Antibody mutations against the VapC4 ribonuclease

The antibody fragment studied here covers a surface of Mycobacterium tuberculosis ribonuclease VapC4 made of helices, strands and connecting loops. Charged side chains lie beside aromatic ones, and exposed backbone offers partners for hydrogen bonds.

Target sequence: MNVRRALADTSVFIGIEATRFDPDRFAGYEWGVSVVTLGELRLGVLQASGPEAAARRLSTYQLAQRFEPLGIDEAVSEAWALLVSKLRAAKLRVPINDSWIAATAVAHGIAILTQDNDYAAMPDVEVITI

Starting heavy and light variable domains: VH: EVQLVQSGAEVKKPGSSVKVSCKASGYTFTPPYISWVRQAPGQGLEWMGVINIRRGITNYAQKFQGRVTITADESTSTAYMELSSLRSEDTAVYYCARNRDRWPPSLAYWGQGTLVTVSS VL: NFMLTQPHSVSESPGKTVTISCTRSSGSIGDHLVQWYQQRPGSAPTTVIYENNKRPSGVPDRFSGSIDSSSNSASLTISGLKTEDEADYYCQSLLLIKFALVFGGGTKLTVL

This is the structural model for those sequences.
Amino acid sequence: MNVRRALADTSVFIGIEATRFDPDRFAGYEWGVSVVTLGELRLGVLQASGPEAAARRLSTYQLAQRFEPLGIDEAVSEAWALLVSKLRAAKLRVPINDSWIAATAVAHGIAILTQDNDYAAMPDVEVITI
Amino acid sequence: EVQLVQSGAEVKKPGSSVKVSCKASGYTFTPPYISWVRQAPGQGLEWMGVINIRRGITNYAQKFQGRVTITADESTSTAYMELSSLRSEDTAVYYCARNRDRWPPSLAYWGQGTLVTVSS
Amino acid sequence: NFMLTQPHSVSESPGKTVTISCTRSSGSIGDHLVQWYQQRPGSAPTTVIYENNKRPSGVPDRFSGSIDSSSNSASLTISGLKTEDEADYYCQSLLLIKFALVFGGGTKLTVL
Repeated sequence: MNVRRALADTSVFIGIEATRFDPDRFAGYEWGVSVVTLGELRLGVLQASGPEAAARRLSTYQLAQRFEPLGIDEAVSEAWALLVSKLRAAKLRVPINDSWIAATAVAHGIAILTQDNDYAAMPDVEVITI
Repeated sequence: EVQLVQSGAEVKKPGSSVKVSCKASGYTFTPPYISWVRQAPGQGLEWMGVINIRRGITNYAQKFQGRVTITADESTSTAYMELSSLRSEDTAVYYCARNRDRWPPSLAYWGQGTLVTVSS
Repeated sequence: NFMLTQPHSVSESPGKTVTISCTRSSGSIGDHLVQWYQQRPGSAPTTVIYENNKRPSGVPDRFSGSIDSSSNSASLTISGLKTEDEADYYCQSLLLIKFALVFGGGTKLTVL
């Protein structure tokens, strides 16, 4: 069976929390999640103002934890270096966390599922904008 | 072909607990999801929860949160579902099912079912 | 959260064609993996369609599945009806936000 995989970025989980889109439209992909995204979502829990916001963000973080975590190994680091080199040669801004998330997707040969434009300029990255 | 064999029928009193086992046999199984589904007499199918047996991560239907515990022993290829604080409306056939491929969590292979009767 | 609505019952004569609908109440059905299960009395369910329109090995090609985006529904179609097709049929989809499986209410198919 040919399963199509995608890396859901931080904006996807924030968008789910904010009810900005229907995530079931993309249930046909096997979602992965970068450890960088898990870190960003956990930070959102720790920085929440008050118990209602903390609970909402914890729920979002716990949802993300149910998907396959993809770490940063040597293949991801090599993809990152190449990606950043190309962006710098093009004199483009390199958002650090997005670059690591993109490198994770490149190293695994999967698309990024995102609400953001930040990946559009990144070479070799397949982007699914929601 | 994967076979799922469940433990036998049980009769329980209200307030007690039941633990149903589900053992996989046959072909080596790579898809990690085992779900539990129940069916009360004359009623439809009701999803209770799922476990990813490789990661030990569970998710439960809200209706059963706090009463259901799903566990697995990967070394024996066995999953367990325990339902506590039993009531008469918990009388049902309980099924385990395993997914076809690594995604999605689906019900490709079903156990034979375990009747749990809750009565005084 | 969404519901999957099926007709309570359908009936048709042997040799004819029947279609069982499964309508999603909110959000789009078109991007979801819909499964269809057959359950004969006293037996566990078995899969007849997975991933919208795929048949497991051993399921006759007279069973087919489809999606209709305009009505936000999935359909199970059984052609050349046989008396052994008399069963309950359930659709099922994934609710990703809850990491949960959602069943339709089931349809009793009578073959007369």

All structures and effects on binding are a model's predictions, presumably sensible but never measured. Antibody residues are labelled heavy or light, and numbering runs sequentially along each chain. Each mutant is compared with the parent sequence, the best design up to that point.

1. Heavy Arg102 forms a salt bridge with target Glu30 but lies near the like charge of target Arg5, while light Ile97 rests against target Ile16 and Pro23. What do heavy Arg102Ile and light Ile97Leu do together? Prediction: Predicted affinity is far lower. The model cannot place the antibody reliably, so there are no contacts to explain the loss or to divide it between the mutations.

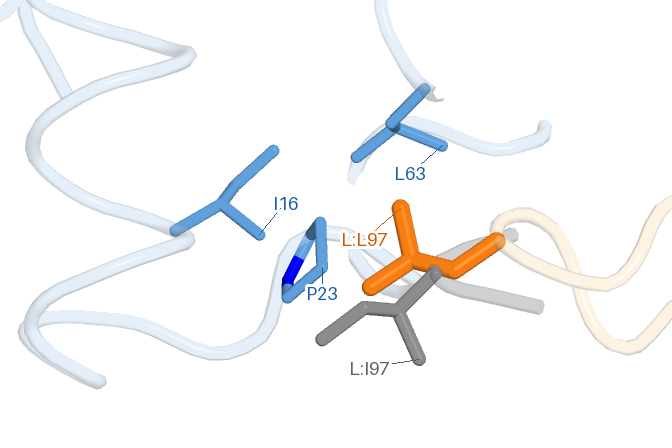
Light Ile97Leu is shown with the old side chain in gray, the new one in orange, and target Ile16, Pro23 and Leu63 in blue. Throughout, dashed lines are the polar contacts of just the one model drawn; the text follows the consensus of the predictions, so the two can differ.

2. Heavy Pro105, in CDR-H3, has no lasting contact with the target. Does heavy Pro105Thr matter? Prediction: Predicted affinity is about the same, and the parent sequence stays. Threonine also makes no regular contact, and gains and losses elsewhere appear to cancel.

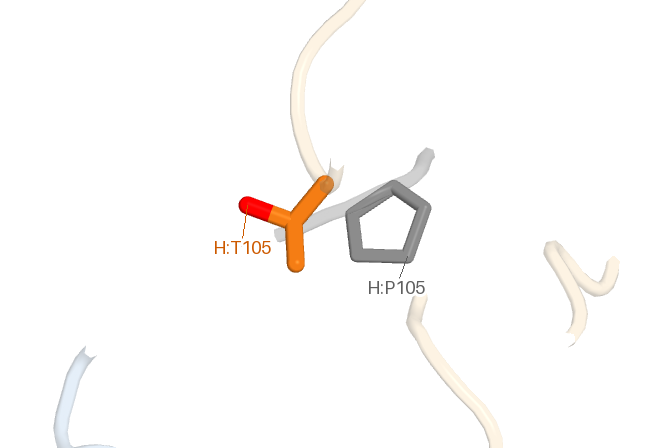
Heavy Pro105Thr is shown, with no target residue near enough to draw.

3. Heavy Arg102 pairs with target Glu30, and light His32, in CDR-L1, lies against target Asp24 and hydrogen-bonds to its backbone. What follows from heavy Arg102Ile with light His32Ser? Prediction: The predicted effect is neutral, and the pair is not adopted. Heavy Ile102 trades the salt bridge for contact with target Met1 and Val3, while light Ser32 grazes target Gly28. A neutral total could conceal opposing effects.

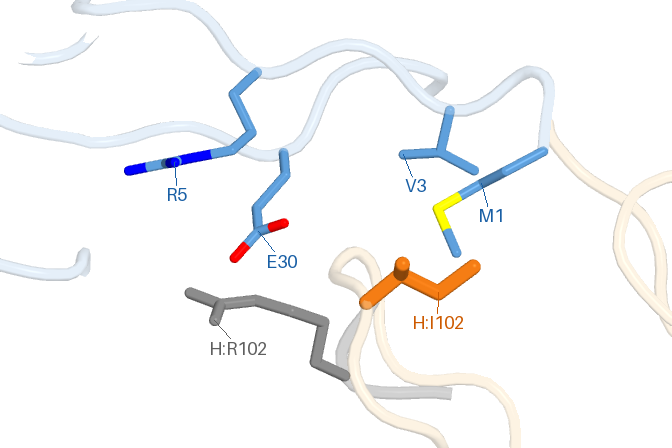
Heavy Arg102Ile is shown with target Met1, Val3, Arg5 and Glu30.

4. What if light His32Ser is made alone, replacing the ring that sits against target Asp24? Prediction: The mutation is predicted to strengthen binding and enters the parent sequence. Serine only brushes target Ala27 and Gly28, but new backbone hydrogen bonds link light Asp31 to target Ala27 and light Ile97 to target Asp24. Heavy Arg102 gains a salt bridge to target Glu68, while light Arg24 loses its bridge to target Asp24. The smaller residue probably lets the light chain settle closer. By comparison, heavy Arg102Ile seems to cancel this benefit in mutant 3.

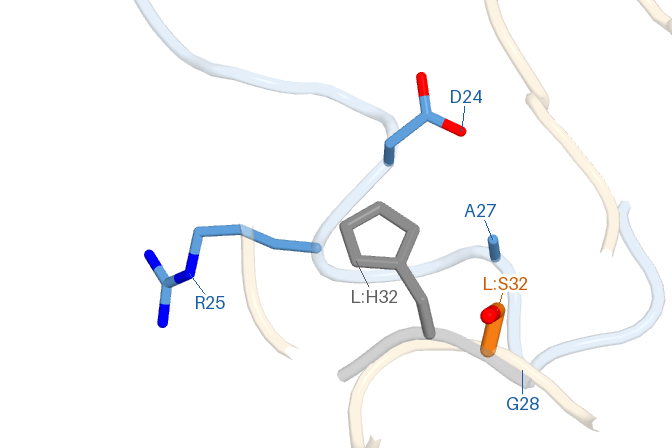
Light His32Ser is shown with target Asp24, Arg25, Ala27 and Gly28.

5. Heavy Tyr33 and light Lys98 skim target Arg66, light Ser32 skims target Ala27 and Gly28, and light Ser28 has no regular partner. How does heavy Tyr33Phe fare with light Ser28Asn, Ser32His and Lys98Asp? Prediction: Predicted affinity is lower, and the set is dropped. Light Asp98 forms a salt bridge with target Arg66, while heavy Phe33 and light Asn28 find no stable contact. The restored histidine returns to target Asp24, and light Asp31 loses its backbone bond to target Ala27. Reversing the earlier gain is a plausible cause, though it is not isolated here.

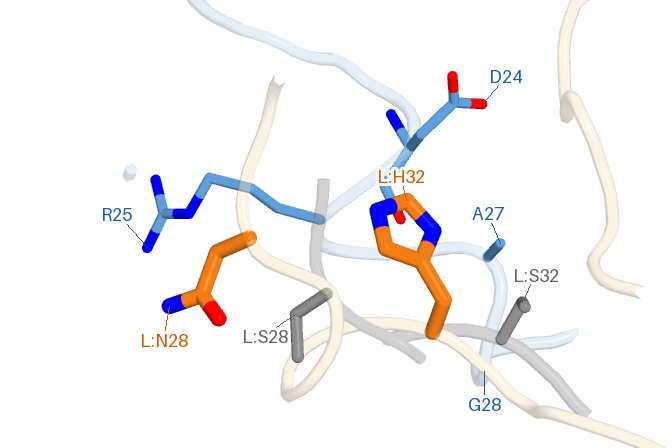
Light Ser32His and Ser28Asn are shown with target Asp24, Arg25, Ala27 and Gly28.

6. Heavy Tyr33, in CDR-H1, just reaches target Arg66, and heavy Arg102 bridges to target Glu30 and Glu68. What happens when they swap side chains through heavy Tyr33Arg and Arg102Tyr? Prediction: The predicted effect is negative, so neither is kept. Heavy Arg33 bonds to the backbone of target Arg66, and heavy Tyr102 leans on target Glu68. The cost may come from the lost salt bridges or from placing a positive charge near target Arg66.

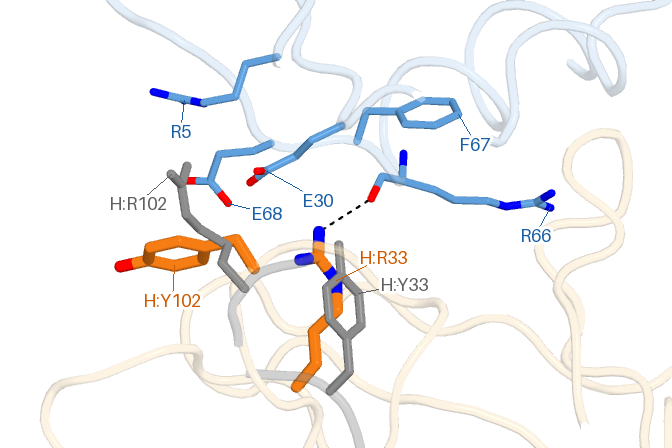
Heavy Arg102Tyr and Tyr33Arg are shown with target Arg5, Glu30, Arg66, Phe67 and Glu68.

7. Heavy Arg55 bonds to the target backbone at Gln65 and Phe67, as light Asp31 does at target Ala27 and Gly28. Light Leu95 grazes target Asp24, and light Phe99 covers target Arg66 and Phe67. What comes of heavy Arg55Trp with light Asp31Val, Leu95Asn and Phe99Leu? Prediction: The set is predicted to weaken binding greatly and is discarded. No dependable arrangement of the complex emerges. Tryptophan probably cannot reproduce arginine's hydrogen bonds, and leucine offers less surface than phenylalanine, but no single mutation can be blamed.

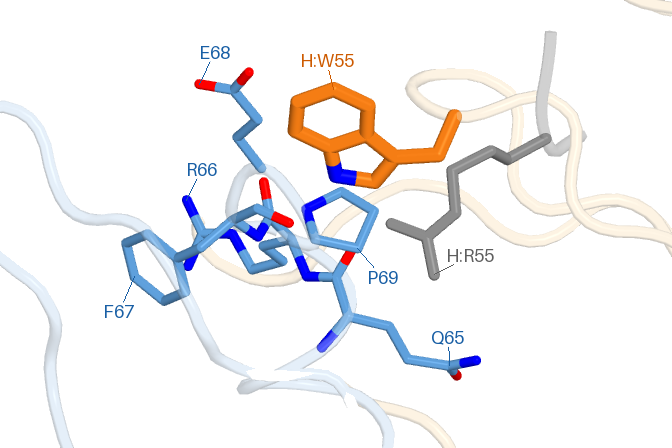
Heavy Arg55Trp is shown with target Gln65, Arg66, Phe67, Glu68 and Pro69.

8. Light Leu96, in CDR-L3, nestles among target Pro23, Asp24, Ala27, Trp31 and Phe67. Light Asp31 holds the target backbone at Ala27 and Gly28, light Glu51 meets target Val3, and heavy Thr58 lacks a regular partner. What is the effect of heavy Thr58Trp with light Asp31Asn, Glu51Ile and Leu96Thr? Prediction: Predicted affinity is much lower, and the parent sequence stands. Light Thr96 bonds to target Asp24 but leaves the aromatic residues, and light Asn31 lacks the former backbone bonds. Heavy Trp58 and light Ile51 make only glancing contact. Losing leucine's hydrophobic fit is one likely contributor.

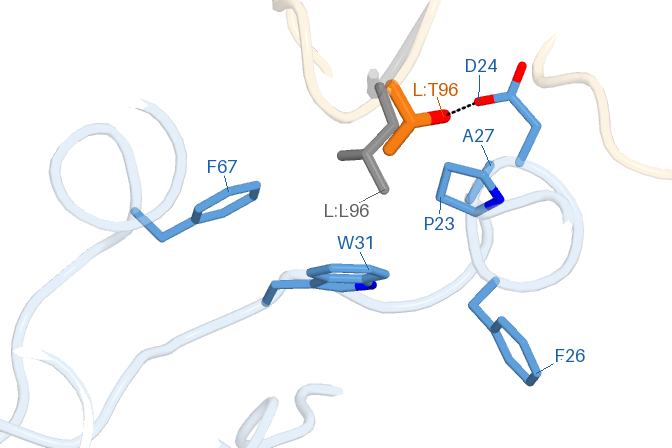
Light Leu96Thr is shown with target Pro23, Asp24, Phe26, Ala27, Trp31 and Phe67.

9. Heavy Trp103, in CDR-H3, lies on target Tyr29 and Glu30 and bonds to the backbone of the former. Light Ile97 touches target Pro23 and Leu63, and its backbone bonds to target Asp24. How do heavy Trp103Phe and light Ile97Ser perform? Prediction: Predicted affinity is higher, and both join the parent sequence. Heavy Phe103 contacts target Glu30 and Phe67, while light Ser97 keeps the backbone bond and adds a side-chain bond to target Asp24. A compact ring may suit the aromatic patch, and a hydroxyl the carboxylate, but their shares are unknown.

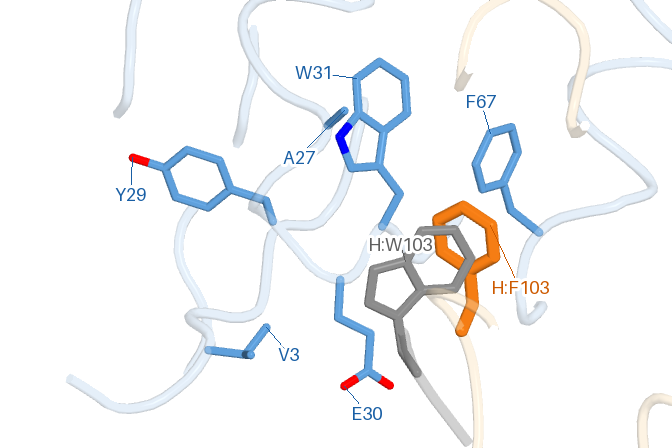
Heavy Trp103Phe is shown with target Val3, Ala27, Tyr29, Glu30, Trp31 and Phe67.

10. Heavy Thr58 now bonds through its backbone to target Arg66, and light Leu94 brushes target Asp24 and Ala27. What do heavy Thr58Gln and light Leu94Arg bring? Prediction: They are predicted to weaken binding and are left behind. Heavy Gln58 keeps the backbone bond, and light Arg94 bonds to the target backbone at Ala27 and Tyr29, while light Leu96 loses touch with target Pro23. Partly burying a large charged group may cost more than its hydrogen bonds repay.

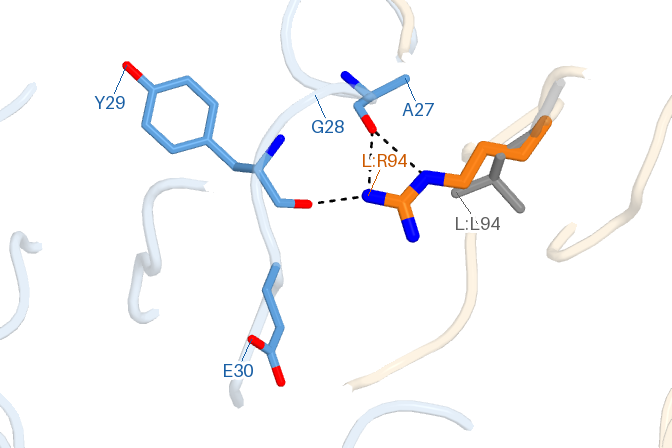
Light Leu94Arg is shown with target Ala27, Gly28, Tyr29 and Glu30.

11. Heavy Thr58, in CDR-H2, still bonds to target Arg66. What does heavy Thr58Trp do alone? Prediction: Predicted affinity is essentially unchanged, so threonine stays. Tryptophan preserves the same backbone bond, suggesting that this side chain matters little and that the losses in mutants 8 and 10 arise mainly at other positions.

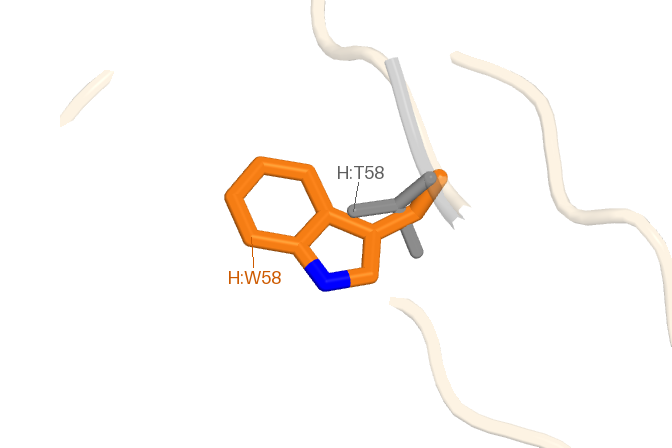
Heavy Thr58Trp is shown, with no target residue near enough to draw.

12. Heavy Arg102 sits near target Arg5 and forms a salt bridge with target Glu30. How does heavy Arg102Tyr fare by itself? Prediction: The predicted effect is about neutral, and arginine is retained. Tyrosine lies against both target residues, and its backbone bonds to target Glu30. These contacts and relief from charge repulsion may make up for the salt bridge.

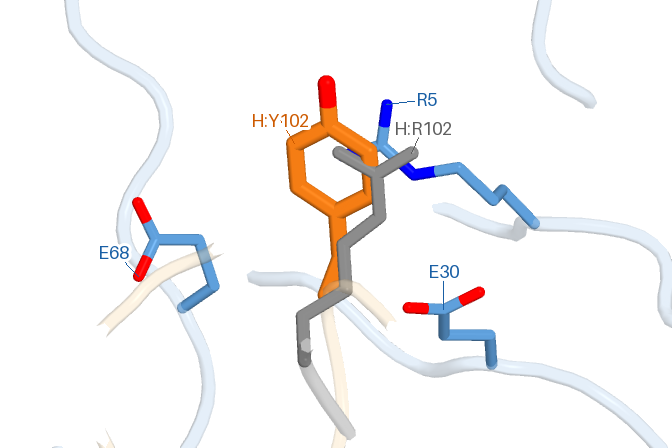
Heavy Arg102Tyr is shown with target Arg5, Glu30 and Glu68.

13. Heavy Tyr33 now bonds to the backbone of target Arg66, whereas heavy Ile34, heavy Ile53 and light Lys98 have no consistent target contact. What results from heavy Tyr33Phe, Ile34Leu and Ile53Thr with light Lys98Gln? Prediction: The predicted effect is positive, and all four enter the parent sequence. Heavy Phe33 merely grazes target Arg66, the other three still lack regular partners, and light Ser32 settles against target Ala27. These contacts do not readily explain the gain, which may reflect changes in loop shape.

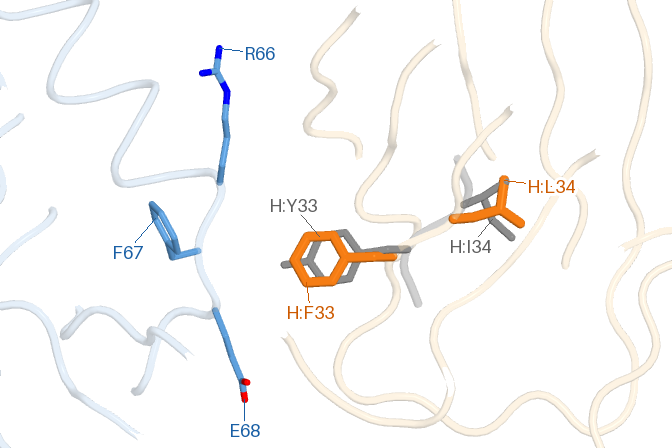
Heavy Tyr33Phe and Ile34Leu are shown with target Arg66, Phe67 and Glu68.

14. In this parent sequence, heavy Arg102 still pairs with target Glu30 near target Arg5. What does heavy Arg102Ile do alone? Prediction: Predicted affinity is lower, so arginine remains. Isoleucine meets target Glu68 instead, and heavy Phe103 shifts from target Phe67 to Trp31. Unlike tyrosine in mutant 12, isoleucine apparently offers too little in place of the salt bridge.

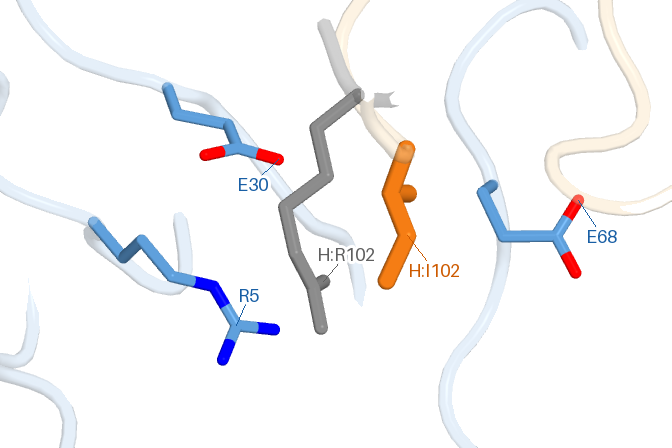
Heavy Arg102Ile is shown with target Arg5, Glu30 and Glu68.

15. Heavy Pro105 still has no regular target partner. What does heavy Pro105Thr do in the current parent sequence? Prediction: It is predicted to weaken binding slightly and is not kept. Threonine grazes target Glu30, heavy Arg102 loses its salt bridge, and heavy Phe103 leaves target Phe67. Proline may help position its neighbours, though mutant 2 suggests that this small benefit depends on context.

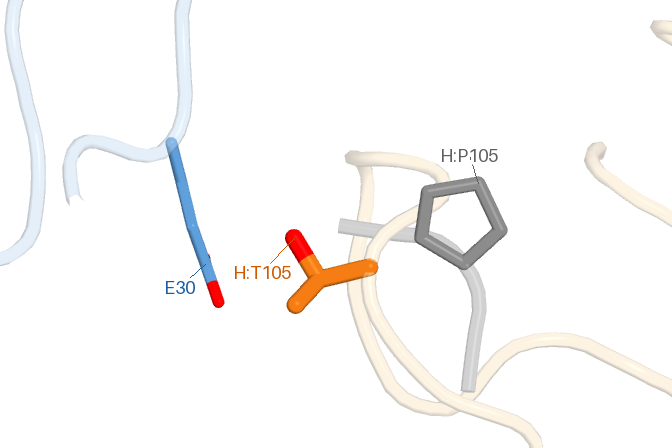
Heavy Pro105Thr is shown with target Glu30.

16. Heavy Pro104 rests against target Glu30. What follows from heavy Pro104Phe? Prediction: Predicted affinity hardly changes, and proline stays. The new ring finds no lasting contact, while heavy Phe103 loses target Phe67 and gains target Val3. With further contacts gained nearby, the changes seem to balance.

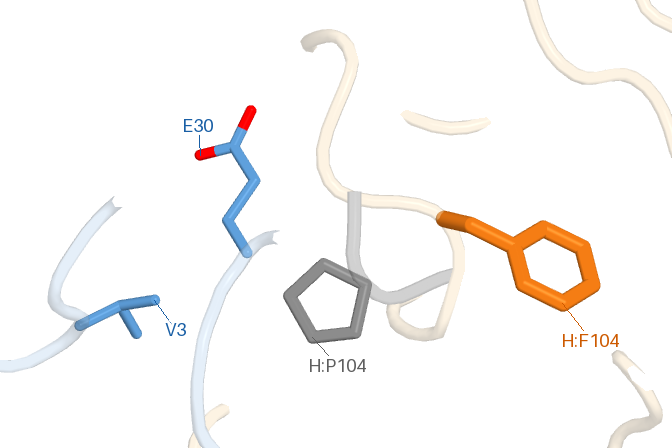
Heavy Pro104Phe is shown with target Val3 and Glu30.

The best design overall is mutant 13, carrying heavy Tyr33Phe, Ile34Leu, Ile53Thr and Trp103Phe with light His32Ser, Ile97Ser and Lys98Gln. Its predicted affinity is far higher than that of the starting antibody, and its interface is modelled with confidence.

Final sequences: VH: EVQLVQSGAEVKKPGSSVKVSCKASGYTFTPPFLSWVRQAPGQGLEWMGVINTRRGITNYAQKFQGRVTITADESTSTAYMELSSLRSEDTAVYYCARNRDRFPPSLAYWGQGTLVTVSS VL: NFMLTQPHSVSESPGKTVTISCTRSSGSIGDSLVQWYQQRPGSAPTTVIYENNKRPSGVPDRFSGSIDSSSNSASLTISGLKTEDEADYYCQSLLLSQFALVFGGGTKLTVL

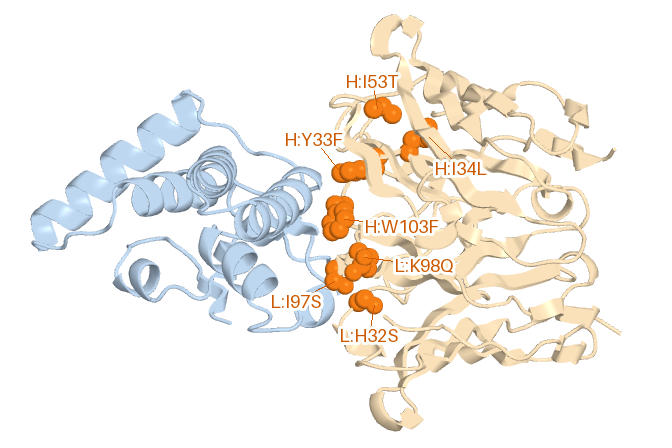
The whole final complex is shown with the target in pale blue, the antibody in pale orange, and side chains that differ from the start as orange spheres.

Against this target, the predictions favor hydrophobic side chains at light Leu96, light Phe99 and heavy Phe103, gathered around target Phe67, with the leucine also reaching target Trp31. Beside them, heavy Arg55 donates hydrogen bonds to the target backbone at Gln65 and Phe67, while heavy Ile57 and Asn59 engage target Arg66. Along target Asp24 to Gly28, small polar residues are favored: light Ser97 bonds to the aspartate, and light Ser32 appears to leave room for the backbone bonds of light Asp31. Of the retained mutations, only light His32Ser shows its predicted benefit in isolation.

At heavy 102, the predictions favor a side chain that engages target Glu30, either arginine or tyrosine, over isoleucine. Heavy 58 and 104 tolerate large rings without gain, and proline is mildly preferred at heavy 105. Histidine at light 32 is best avoided. So, more tentatively because they appear only alongside other mutations, are arginine at light 94 or heavy 33, threonine at light 96, and replacements for heavy Arg55 or light Phe99.